Antibody Fv variants against an HTH cro/C1-type domain-containing protein

This site presents a mixed chemical problem: nonpolar side chains on short helices lie beside charged residues and a polar loop. A binder has to cover the greasy surface without burying polar groups that have no partner. The target is an HTH cro/C1-type domain-containing protein, possibly a single domain of it.

Target sequence: MRNKLIDKAIGMVGSQQKLAEICNVKQPSVWAWLHGKKKPSATSAKRIELATNGAIQANKLRPDLHEIFGEV

Starting Fv: VH: EVQLVESGGGLVQPGGSLRLSCAASGFTLRNEQMHWVRQAPGKGLEWVAYIHPKFSVTSYADSVKGRFTISADTSKNTAYLQMNSLRAEDTAVYYCARLWTGGSRLPDPSYWGQGTLVTVSS VL: DIQMTQSPSSLSASVGDRVTITCRASQSISLPVAWYQQKPGKAPKLLIYSDSNLQSGVPSRFSGSRSGTDFTLTISSLQPEDFATYYCQQSFLFIVTFGQGTKVEIK

A model of the two together, with the target as the first chain:
Amino acid sequence: MRNKLIDKAIGMVGSQQKLAEICNVKQPSVWAWLHGKKKPSATSAKRIELATNGAIQANKLRPDLHEIFGEV
Amino acid sequence: EVQLVESGGGLVQPGGSLRLSCAASGFTLRNEQMHWVRQAPGKGLEWVAYIHPKFSVTSYADSVKGRFTISADTSKNTAYLQMNSLRAEDTAVYYCARLWTGGSRLPDPSYWGQGTLVTVSS
Amino acid sequence: DIQMTQSPSSLSASVGDRVTITCRASQSISLPVAWYQQKPGKAPKLLIYSDSNLQSGVPSRFSGSRSGTDFTLTISSLQPEDFATYYCQQSFLFIVTFGQGTKVEIK
Repeated sequence: MRNKLIDKAIGMVGSQQKLAEICNVKQPSVWAWLHGKKKPSATSAKRIELATNGAIQANKLRPDLHEIFGEV
Repeated sequence: EVQLVESGGGLVQPGGSLRLSCAASGFTLRNEQMHWVRQAPGKGLEWVAYIHPKFSVTSYADSVKGRFTISADTSKNTAYLQMNSLRAEDTAVYYCARLWTGGSRLPDPSYWGQGTLVTVSS
Repeated sequence: DIQMTQSPSSLSASVGDRVTITCRASQSISLPVAWYQQKPGKAPKLLIYSDSNLQSGVPSRFSGSRSGTDFTLTISSLQPEDFATYYCQQSFLFIVTFGQGTKVEIK
């Protein structure tokens, strides 16, 4: 299942490789996020939020981490 | 009450080094973004550097990459700007600031220190 | 990197005039903008955040708007205390960009 928020983040920053650089991870991690194979870490979710000026919110990337990011 | 207090400005020769400090009070620096912004005499604002200590984010303007390093000591609630290989064009008032950036439906505070003057001259 | 092209770089106006300042972002992504006011010898202060929201304590004669990548600050009726330089600001990819500033002078 394609992750719509990760897809939007990729479109905003330009590429999967660019999103990987922003998150300080390797590009296969971003591919795994995009295709629903893995979830971004709490740190990656927040870095995406910071880099996109809040357009992609960490609490929506990881709604299961409500103690960290607040509830969806 | 939030306060940001810069210190460490002064006169330095070209090629020299200087470290600026930004003491923060009224909030926990570890959890917040912090910026350095400079303004040359009679000129506009120029963003210099950004740190978010909790998420290990640092970023620099192209004009200072490789010469300046932003850091934070969260136990002292203080941010720093280490400036090496200084040039005449680095002469400016340096502000530490918590700039507005998006991501919240509620207003984020924006706070600026008073500024500290750095003069790079022979 | 985003470039913010601010215009005009300066203007002269009389008390009571309507003043409009424009910024254009070089990037096509529509991201929010803040506006700052700076008086001589002082640190800047936030006027408008997220394109159009007034910061607490800012008079209602200030307003902001966005159309795509064009951003506007308007002062509906210029007052003597509005003599200042105004800057727009945007951030993206951990980079912050200010416009070059607009100096507003009283005629």

All structures and binding changes here are computed from predicted interfaces, and none is measured. Binder residues are marked HC (heavy chain) or LC (light chain), and unmarked residues belong to the target. Numbering is sequential along each chain and follows no antibody scheme.

At the start, CDR-H2 rests on the helix bearing Thr43, Lys46, Arg47 and Leu50, while CDR-H3 reaches loop residue Asn53. CDR-L3 spans Met12, Val13, Ile22 and Ala51. Each variant is compared with the parent sequence, the best design up to that point.

1. Predicted affinity following HC p.Ser56Arg and HC p.Thr101Ser turns out higher. In CDR-H2, HC Ser56 has a backbone hydrogen bond to Arg47, whereas the arginine only grazes that residue. HC position 101, in CDR-H3, brushes Asn53 either way, and LC Phe94 loses contact with Arg47. These contacts do not explain the gain. Both mutations enter the parent sequence.

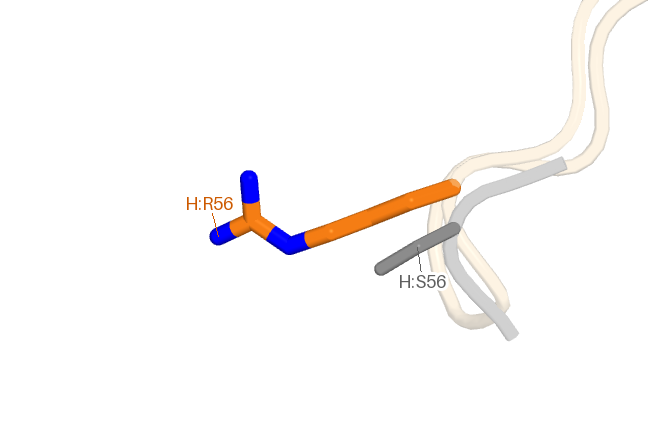
HC p.Ser56Arg, with no target residue near enough to draw; close-ups show old side chains in gray, new ones in orange and target residues in blue. Only one of the repeated predictions is pictured each time, with dashes for its possible hydrogen bonds; the text goes by what most predictions agree on, which may be fewer bonds.

2. Our model suggests that HC p.Val57Leu with LC p.Phe94Leu greatly hinders recognition of the target. The longer HC Leu57 settles against Arg47 and Leu50, and LC Ser91 gains a backbone hydrogen bond to Asn53. In CDR-L3, however, LC Leu94 keeps Leu50 and Ala51 but falls short of Ile22. The phenyl ring may be needed to bridge this nonpolar patch, though neither mutation is tested alone. The parent sequence stays.

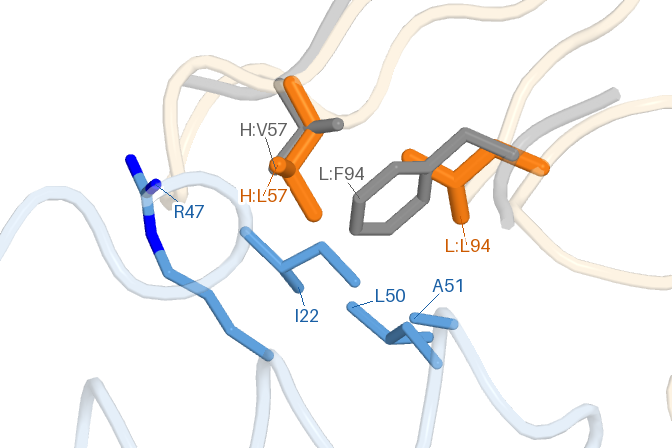
LC p.Phe94Leu and HC p.Val57Leu with Ile22, Arg47, Leu50 and Ala51.

3. After HC p.His52Phe, HC p.Phe55Trp, LC p.Phe92Tyr and LC p.Leu93Phe, the binder is predicted to hold the target far more loosely than the parent sequence does. HC Phe52 adds Lys46 to its Leu50 contact, and LC Phe93 extends to Lys18 and Ile22. HC Trp55 spreads to Ala42, Ile68 and Phe69 but loses the backbone hydrogen bond to Arg47. LC Tyr92 trades packing against Met12, Val13 and Thr52 for a hydrogen bond to the Met12 backbone. The added bulk may unseat existing interactions, and the variant is dropped.

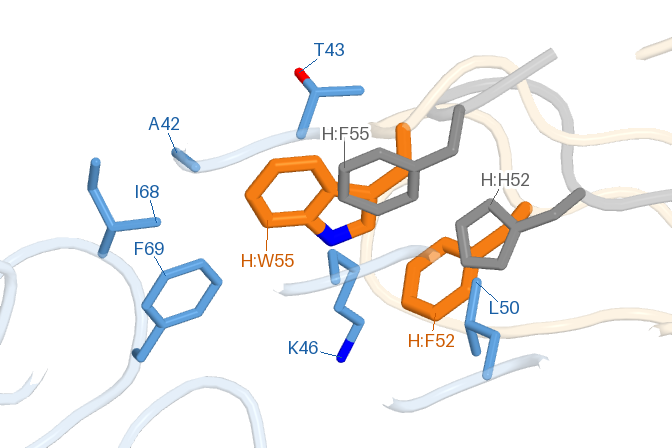
HC p.Phe55Trp and HC p.His52Phe with Ala42, Thr43, Lys46, Leu50, Ile68 and Phe69.

4. My guess from the model is that HC p.Gly102Arg with LC p.Leu93Phe weakens binding severely. In the parent sequence, the HC Gly102 backbone hydrogen-bonds to Asn53, while LC Leu93 touches Val13 and pairs backbone to backbone with Ala51. The variant cannot be placed reliably, so its contacts are unknown. Crowding at either backbone anchor is plausible. Neither mutation is kept.

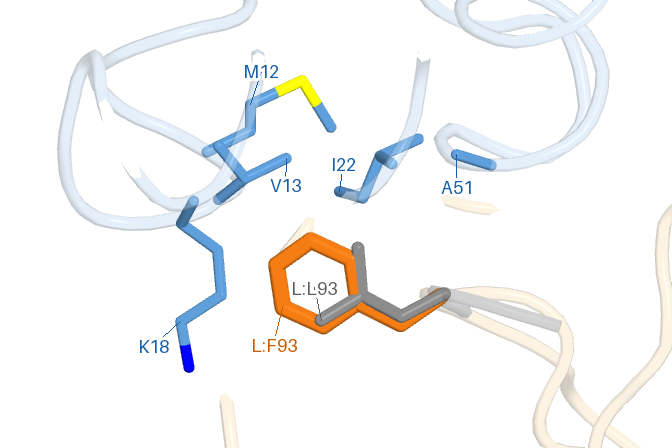
LC p.Leu93Phe with Met12, Val13, Lys18, Ile22 and Ala51.

5. Computed affinity following HC p.Ser101Thr, HC p.Gly102Pro, LC p.Ser91Ala and LC p.Phe92Asn turns out far lower, with no dependable binding geometry. HC Ser101 and LC Ser91 only skim Asn53, so the other changes look more disruptive. Proline restricts the backbone where HC Gly102 bonds to Asn53, and asparagine removes the ring covering Met12, Val13 and Thr52. The parent sequence stands.

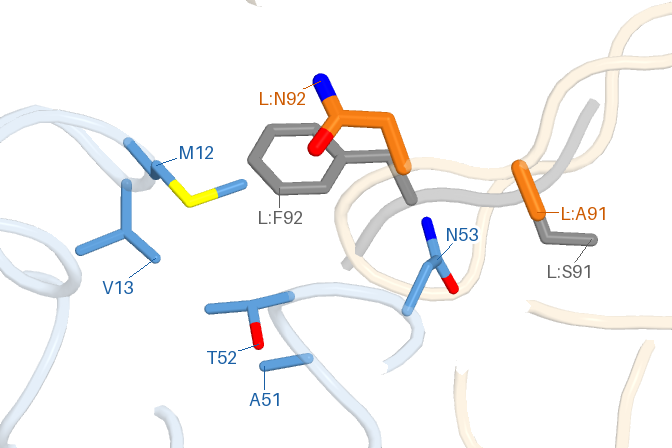
LC p.Phe92Asn and LC p.Ser91Ala with Met12, Val13, Ala51, Thr52 and Asn53.

6. Our model suggests that HC p.Gln33Glu, HC p.Ser110Ala, LC p.Ile29Leu and LC p.Ser91Gly together enhance recognition. HC Glu33 in CDR-H1 still lies against Leu50, LC Leu29 in CDR-L1 still meets Met12, and HC position 110 makes no lasting contact. The visible change is at Asn53, which now hydrogen-bonds to the LC Gly91 backbone and rests against LC Pro32. Removing the serine side chain may let the loops close in, but its contribution is not isolated. All four mutations are carried forward.

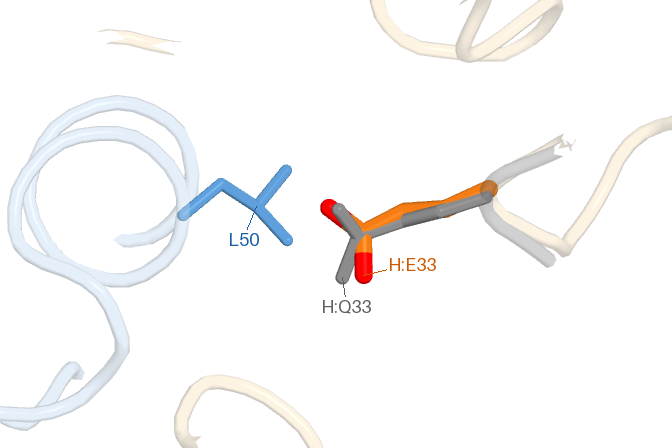
HC p.Gln33Glu with Leu50.

7. After LC p.Pro32Ile and LC p.Gly91Asn, the modelled binder grips the target much more loosely than the parent sequence does. LC Ile32 preserves the Asn53 contact, and LC Asn91 adds packing and another hydrogen bond there. Elsewhere, HC Arg105 loses a salt bridge to Glu49. Filling the space around Asn53 perhaps shifts the rest of the interface. The variant is set aside.

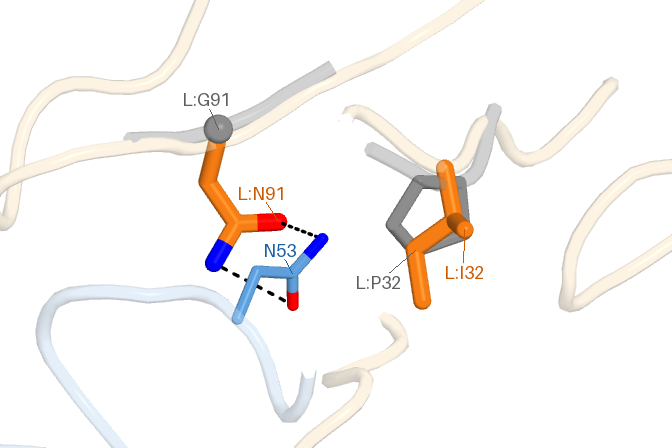
LC p.Gly91Asn and LC p.Pro32Ile with Asn53.

8. I expect that HC p.Gly102Asn with LC p.Gln90Asn weakens binding. HC Asn102 keeps its backbone hydrogen bond, adds one to the Asn53 backbone and leans on Asn53 and Gly54. LC position 90 goes from no stable contact to grazing Asn53. Meanwhile LC Leu29 leaves Met12 and LC Pro32 leaves Asn53, so the local gain seems to come at the expense of CDR-L1. The parent sequence is retained.

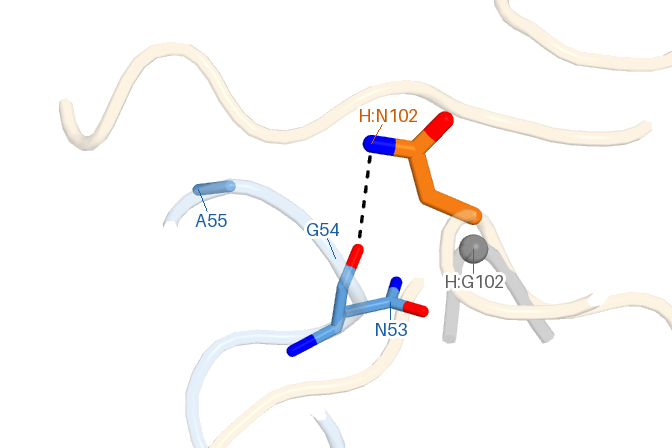
HC p.Gly102Asn with Asn53, Gly54 and Ala55.

9. Predicted affinity following HC p.Phe55Tyr and HC p.Gly103Val turns out higher. HC Tyr55 preserves the ring's contacts with Thr43, Lys46 and Leu50 and the backbone hydrogen bond to Arg47. HC Val103 lies against Glu49 and Leu50, where glycine makes only glancing contacts. Arg47 also gains a hydrogen bond to the HC Arg56 backbone and contact with HC Val57, although HC Arg105 releases the Phe69 backbone. Better coverage of this helix is a reasonable explanation for the pair's effect. Both mutations join the parent sequence.

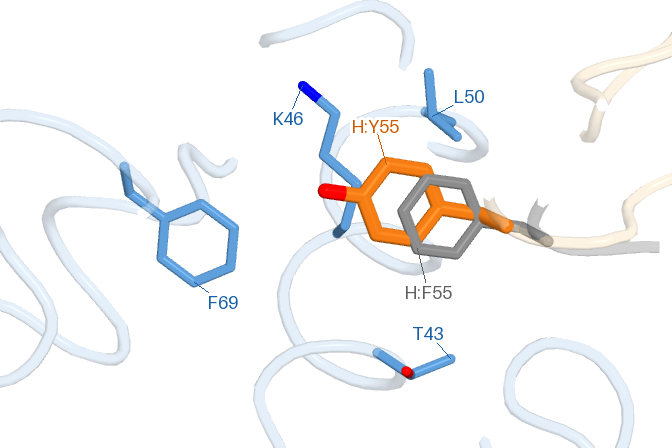
HC p.Phe55Tyr with Thr43, Lys46, Leu50 and Phe69.

10. Our model suggests that HC p.Tyr55His, HC p.Arg56Ile, LC p.Leu31Asp and LC p.Phe92Arg sharply hinder recognition, leaving the docking uncertain. The HC mutations alter both residues whose backbones hold Arg47. The LC mutations put charges near Met12 and Thr52, which LC Leu31 skims and LC Phe92 covers. Burying charge there would probably be costly. None is adopted.

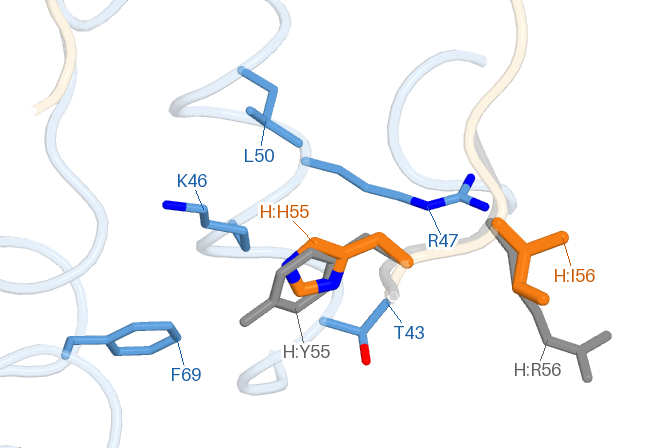
HC p.Tyr55His and HC p.Arg56Ile, laid onto the parent pose, with Thr43, Lys46, Arg47, Leu50 and Phe69.

11. After HC p.Glu33Ile, HC p.Arg105Asn, LC p.Leu31Tyr and LC p.Phe92Leu, the predicted hold on the target is far looser than the parent's, and no trustworthy complex emerges. In the parent sequence, HC Glu33 contacts Leu50, while HC Arg105 and LC Leu31 sit at the fringe, near Gln57 and Met12 respectively. LC Leu92 is still nonpolar but lacks the flat face that covers Met12 and Val13, which is one possible cause among several. The variant is discarded.

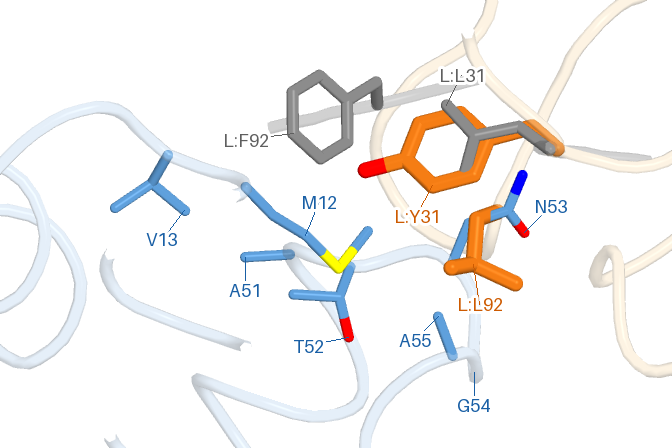
LC p.Phe92Leu and LC p.Leu31Tyr, laid onto the parent pose, with Met12, Val13, Ala51, Thr52 and Asn53.

12. My guess, based on the computation, is that HC p.Tyr55Phe with LC p.Phe94Pro weakens binding greatly. The model cannot settle on a bound arrangement. Earlier parent sequences accommodate HC Phe55 against Thr43 and Lys46, so suspicion falls on the proline. It removes the ring spanning Ile22, Leu50 and Ala51 and constrains CDR-L3 beside its backbone bond to Ala51. The parent sequence is unchanged.

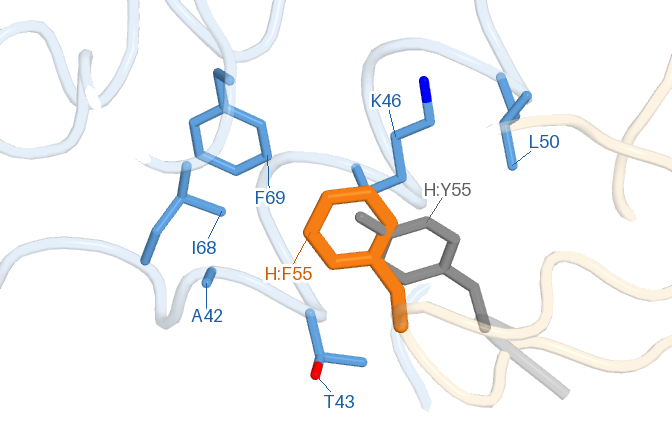
HC p.Tyr55Phe with Ala42, Thr43, Lys46, Leu50, Ile68 and Phe69.

13. Modelled affinity following LC p.Gly91Tyr and LC p.Phe92Tyr turns out lower. LC Tyr91 keeps the backbone bond to Asn53, rests against that residue and hydrogen-bonds to the Leu50 backbone. LC Tyr92 touches Met12 and bonds to its backbone but gives up Val13 and Thr52, as in variant 3. The hydroxyl may draw the ring off its nonpolar seat. Neither mutation goes forward.

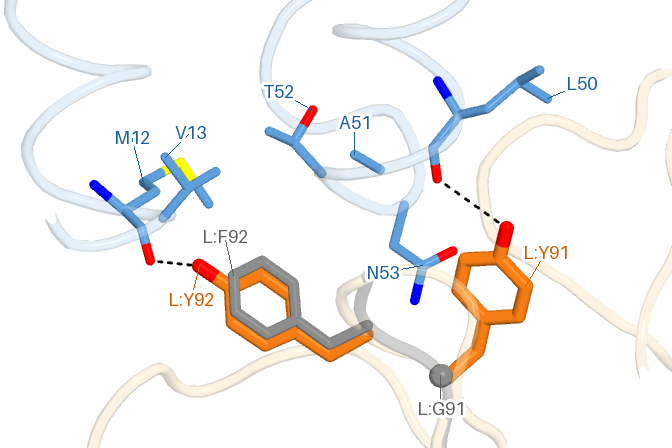
LC p.Phe92Tyr and LC p.Gly91Tyr with Met12, Val13, Leu50, Ala51, Thr52 and Asn53.

14. Our model suggests that HC p.Glu33Val, HC p.Val57Asp, HC p.Val103Asn and HC p.Arg105His strongly hinder recognition, and it offers no credible placement. The first three alter the parent's packing along Arg47, Glu49 and Leu50, while HC Arg105 merely brushes Gln57. Aspartate might seem a natural partner for Arg47, but replacing both valines with polar residues probably strips nonpolar cover from the helix. The parent sequence stays.

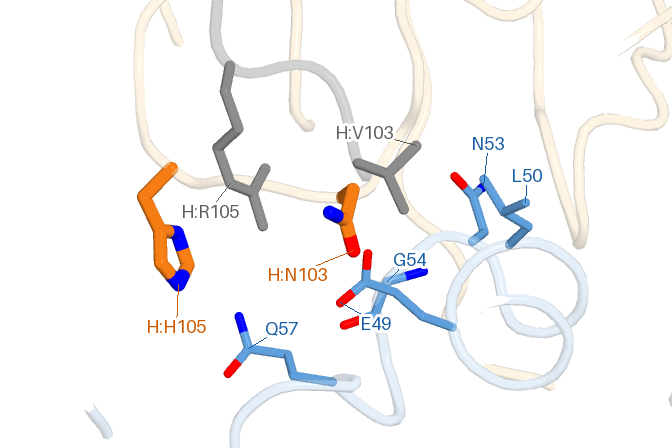
HC p.Val103Asn and HC p.Arg105His, laid onto the parent pose, with Glu49, Leu50, Asn53, Gly54 and Gln57.

15. After HC p.Tyr50Phe, HC p.Tyr55Arg, HC p.Arg56Gln and LC p.Phe94Gly, the binder is expected to hold on far more loosely than the parent sequence, with its position unresolved. HC Tyr50 has only a slight contact with Leu50 to lose. HC Arg55, however, replaces a ring with positive charge near Lys46 and Arg47, next to the altered backbone anchor at HC position 56. LC Gly94 leaves no side chain to cover Ile22 and Ala51. Either ring loss could be damaging, and the variant is dropped.

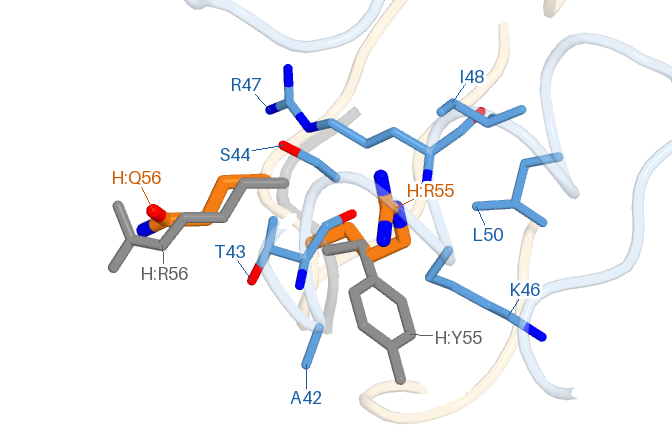
HC p.Tyr55Arg and HC p.Arg56Gln, laid onto the parent pose, with Thr43, Lys46, Arg47 and Leu50.

16. I expect that HC p.Glu33Gln, HC p.Tyr55Trp, HC p.Gly102Glu and LC p.Gln55Ala together weaken binding. HC Gln33 keeps Leu50, and LC position 55 in CDR-L2 stays out of steady contact. HC Trp55 again reaches Ile68 and Phe69 while losing the backbone bond to Arg47. HC Glu102 keeps its bond to Asn53 and presses against it, but LC Pro32 and LC Gly91 both let go of that residue. The larger side chains appear to displace existing anchors. None is kept.

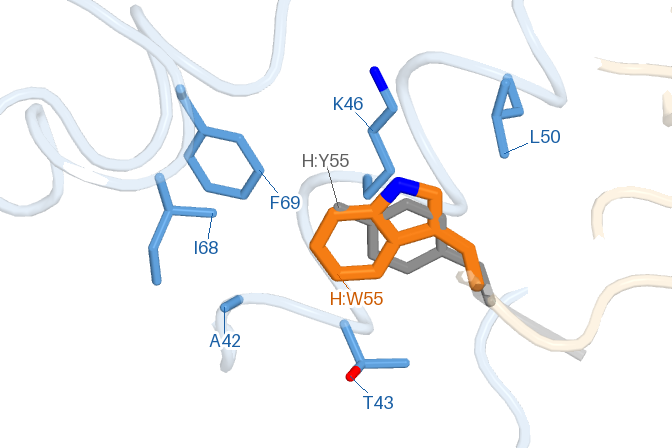
HC p.Tyr55Trp with Ala42, Thr43, Lys46, Leu50, Ile68 and Phe69.

The best design is variant 9, which also carries the mutations of variants 1 and 6. It is predicted to bind far better than the starting Fv, with a confidently modelled interface.

Final Fv: VH: EVQLVESGGGLVQPGGSLRLSCAASGFTLRNEEMHWVRQAPGKGLEWVAYIHPKYRVTSYADSVKGRFTISADTSKNTAYLQMNSLRAEDTAVYYCARLWSGVSRLPDPAYWGQGTLVTVSS VL: DIQMTQSPSSLSASVGDRVTITCRASQSLSLPVAWYQQKPGKAPKLLIYSDSNLQSGVPSRFSGSRSGTDFTLTISSLQPEDFATYYCQQGFLFIVTFGQGTKVEIK

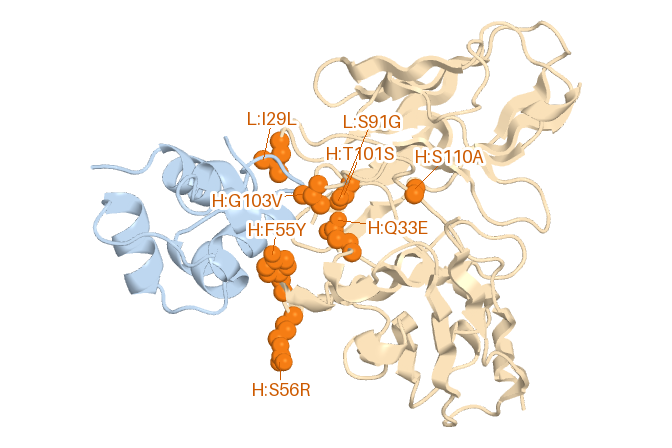
The final complex, with the target in pale blue, the binder in pale orange and side chains that differ from the start as orange spheres.

Because every variant combines mutations, the preferences at single positions are inferences. On the target's nonpolar patch, the predictions favor LC Phe92 over Met12, Val13 and Thr52, and LC Phe94 across Ile22, Leu50 and Ala51. Between them, LC Leu93 pairs its backbone with Ala51. Along the helix from Thr43 to Leu50, they favor tyrosine or phenylalanine at HC position 55, backbone hydrogen bonds to Arg47, and compact valines at HC positions 57 and 103, with HC Glu33 and HC His52 flanking Leu50. At Asn53, they favor backbone hydrogen bonds from HC Gly102 and LC Gly91, with LC Pro32 alongside.

The predictions argue against replacing either CDR-L3 phenylalanine, even with tyrosine at LC position 92, and against enlarging LC Leu93. They also disfavor tryptophan, histidine or arginine at HC position 55, and side chains that crowd Asn53. Extra hydrogen bonds or broader contact are poor trades here when they cost the existing ring packing or backbone anchors.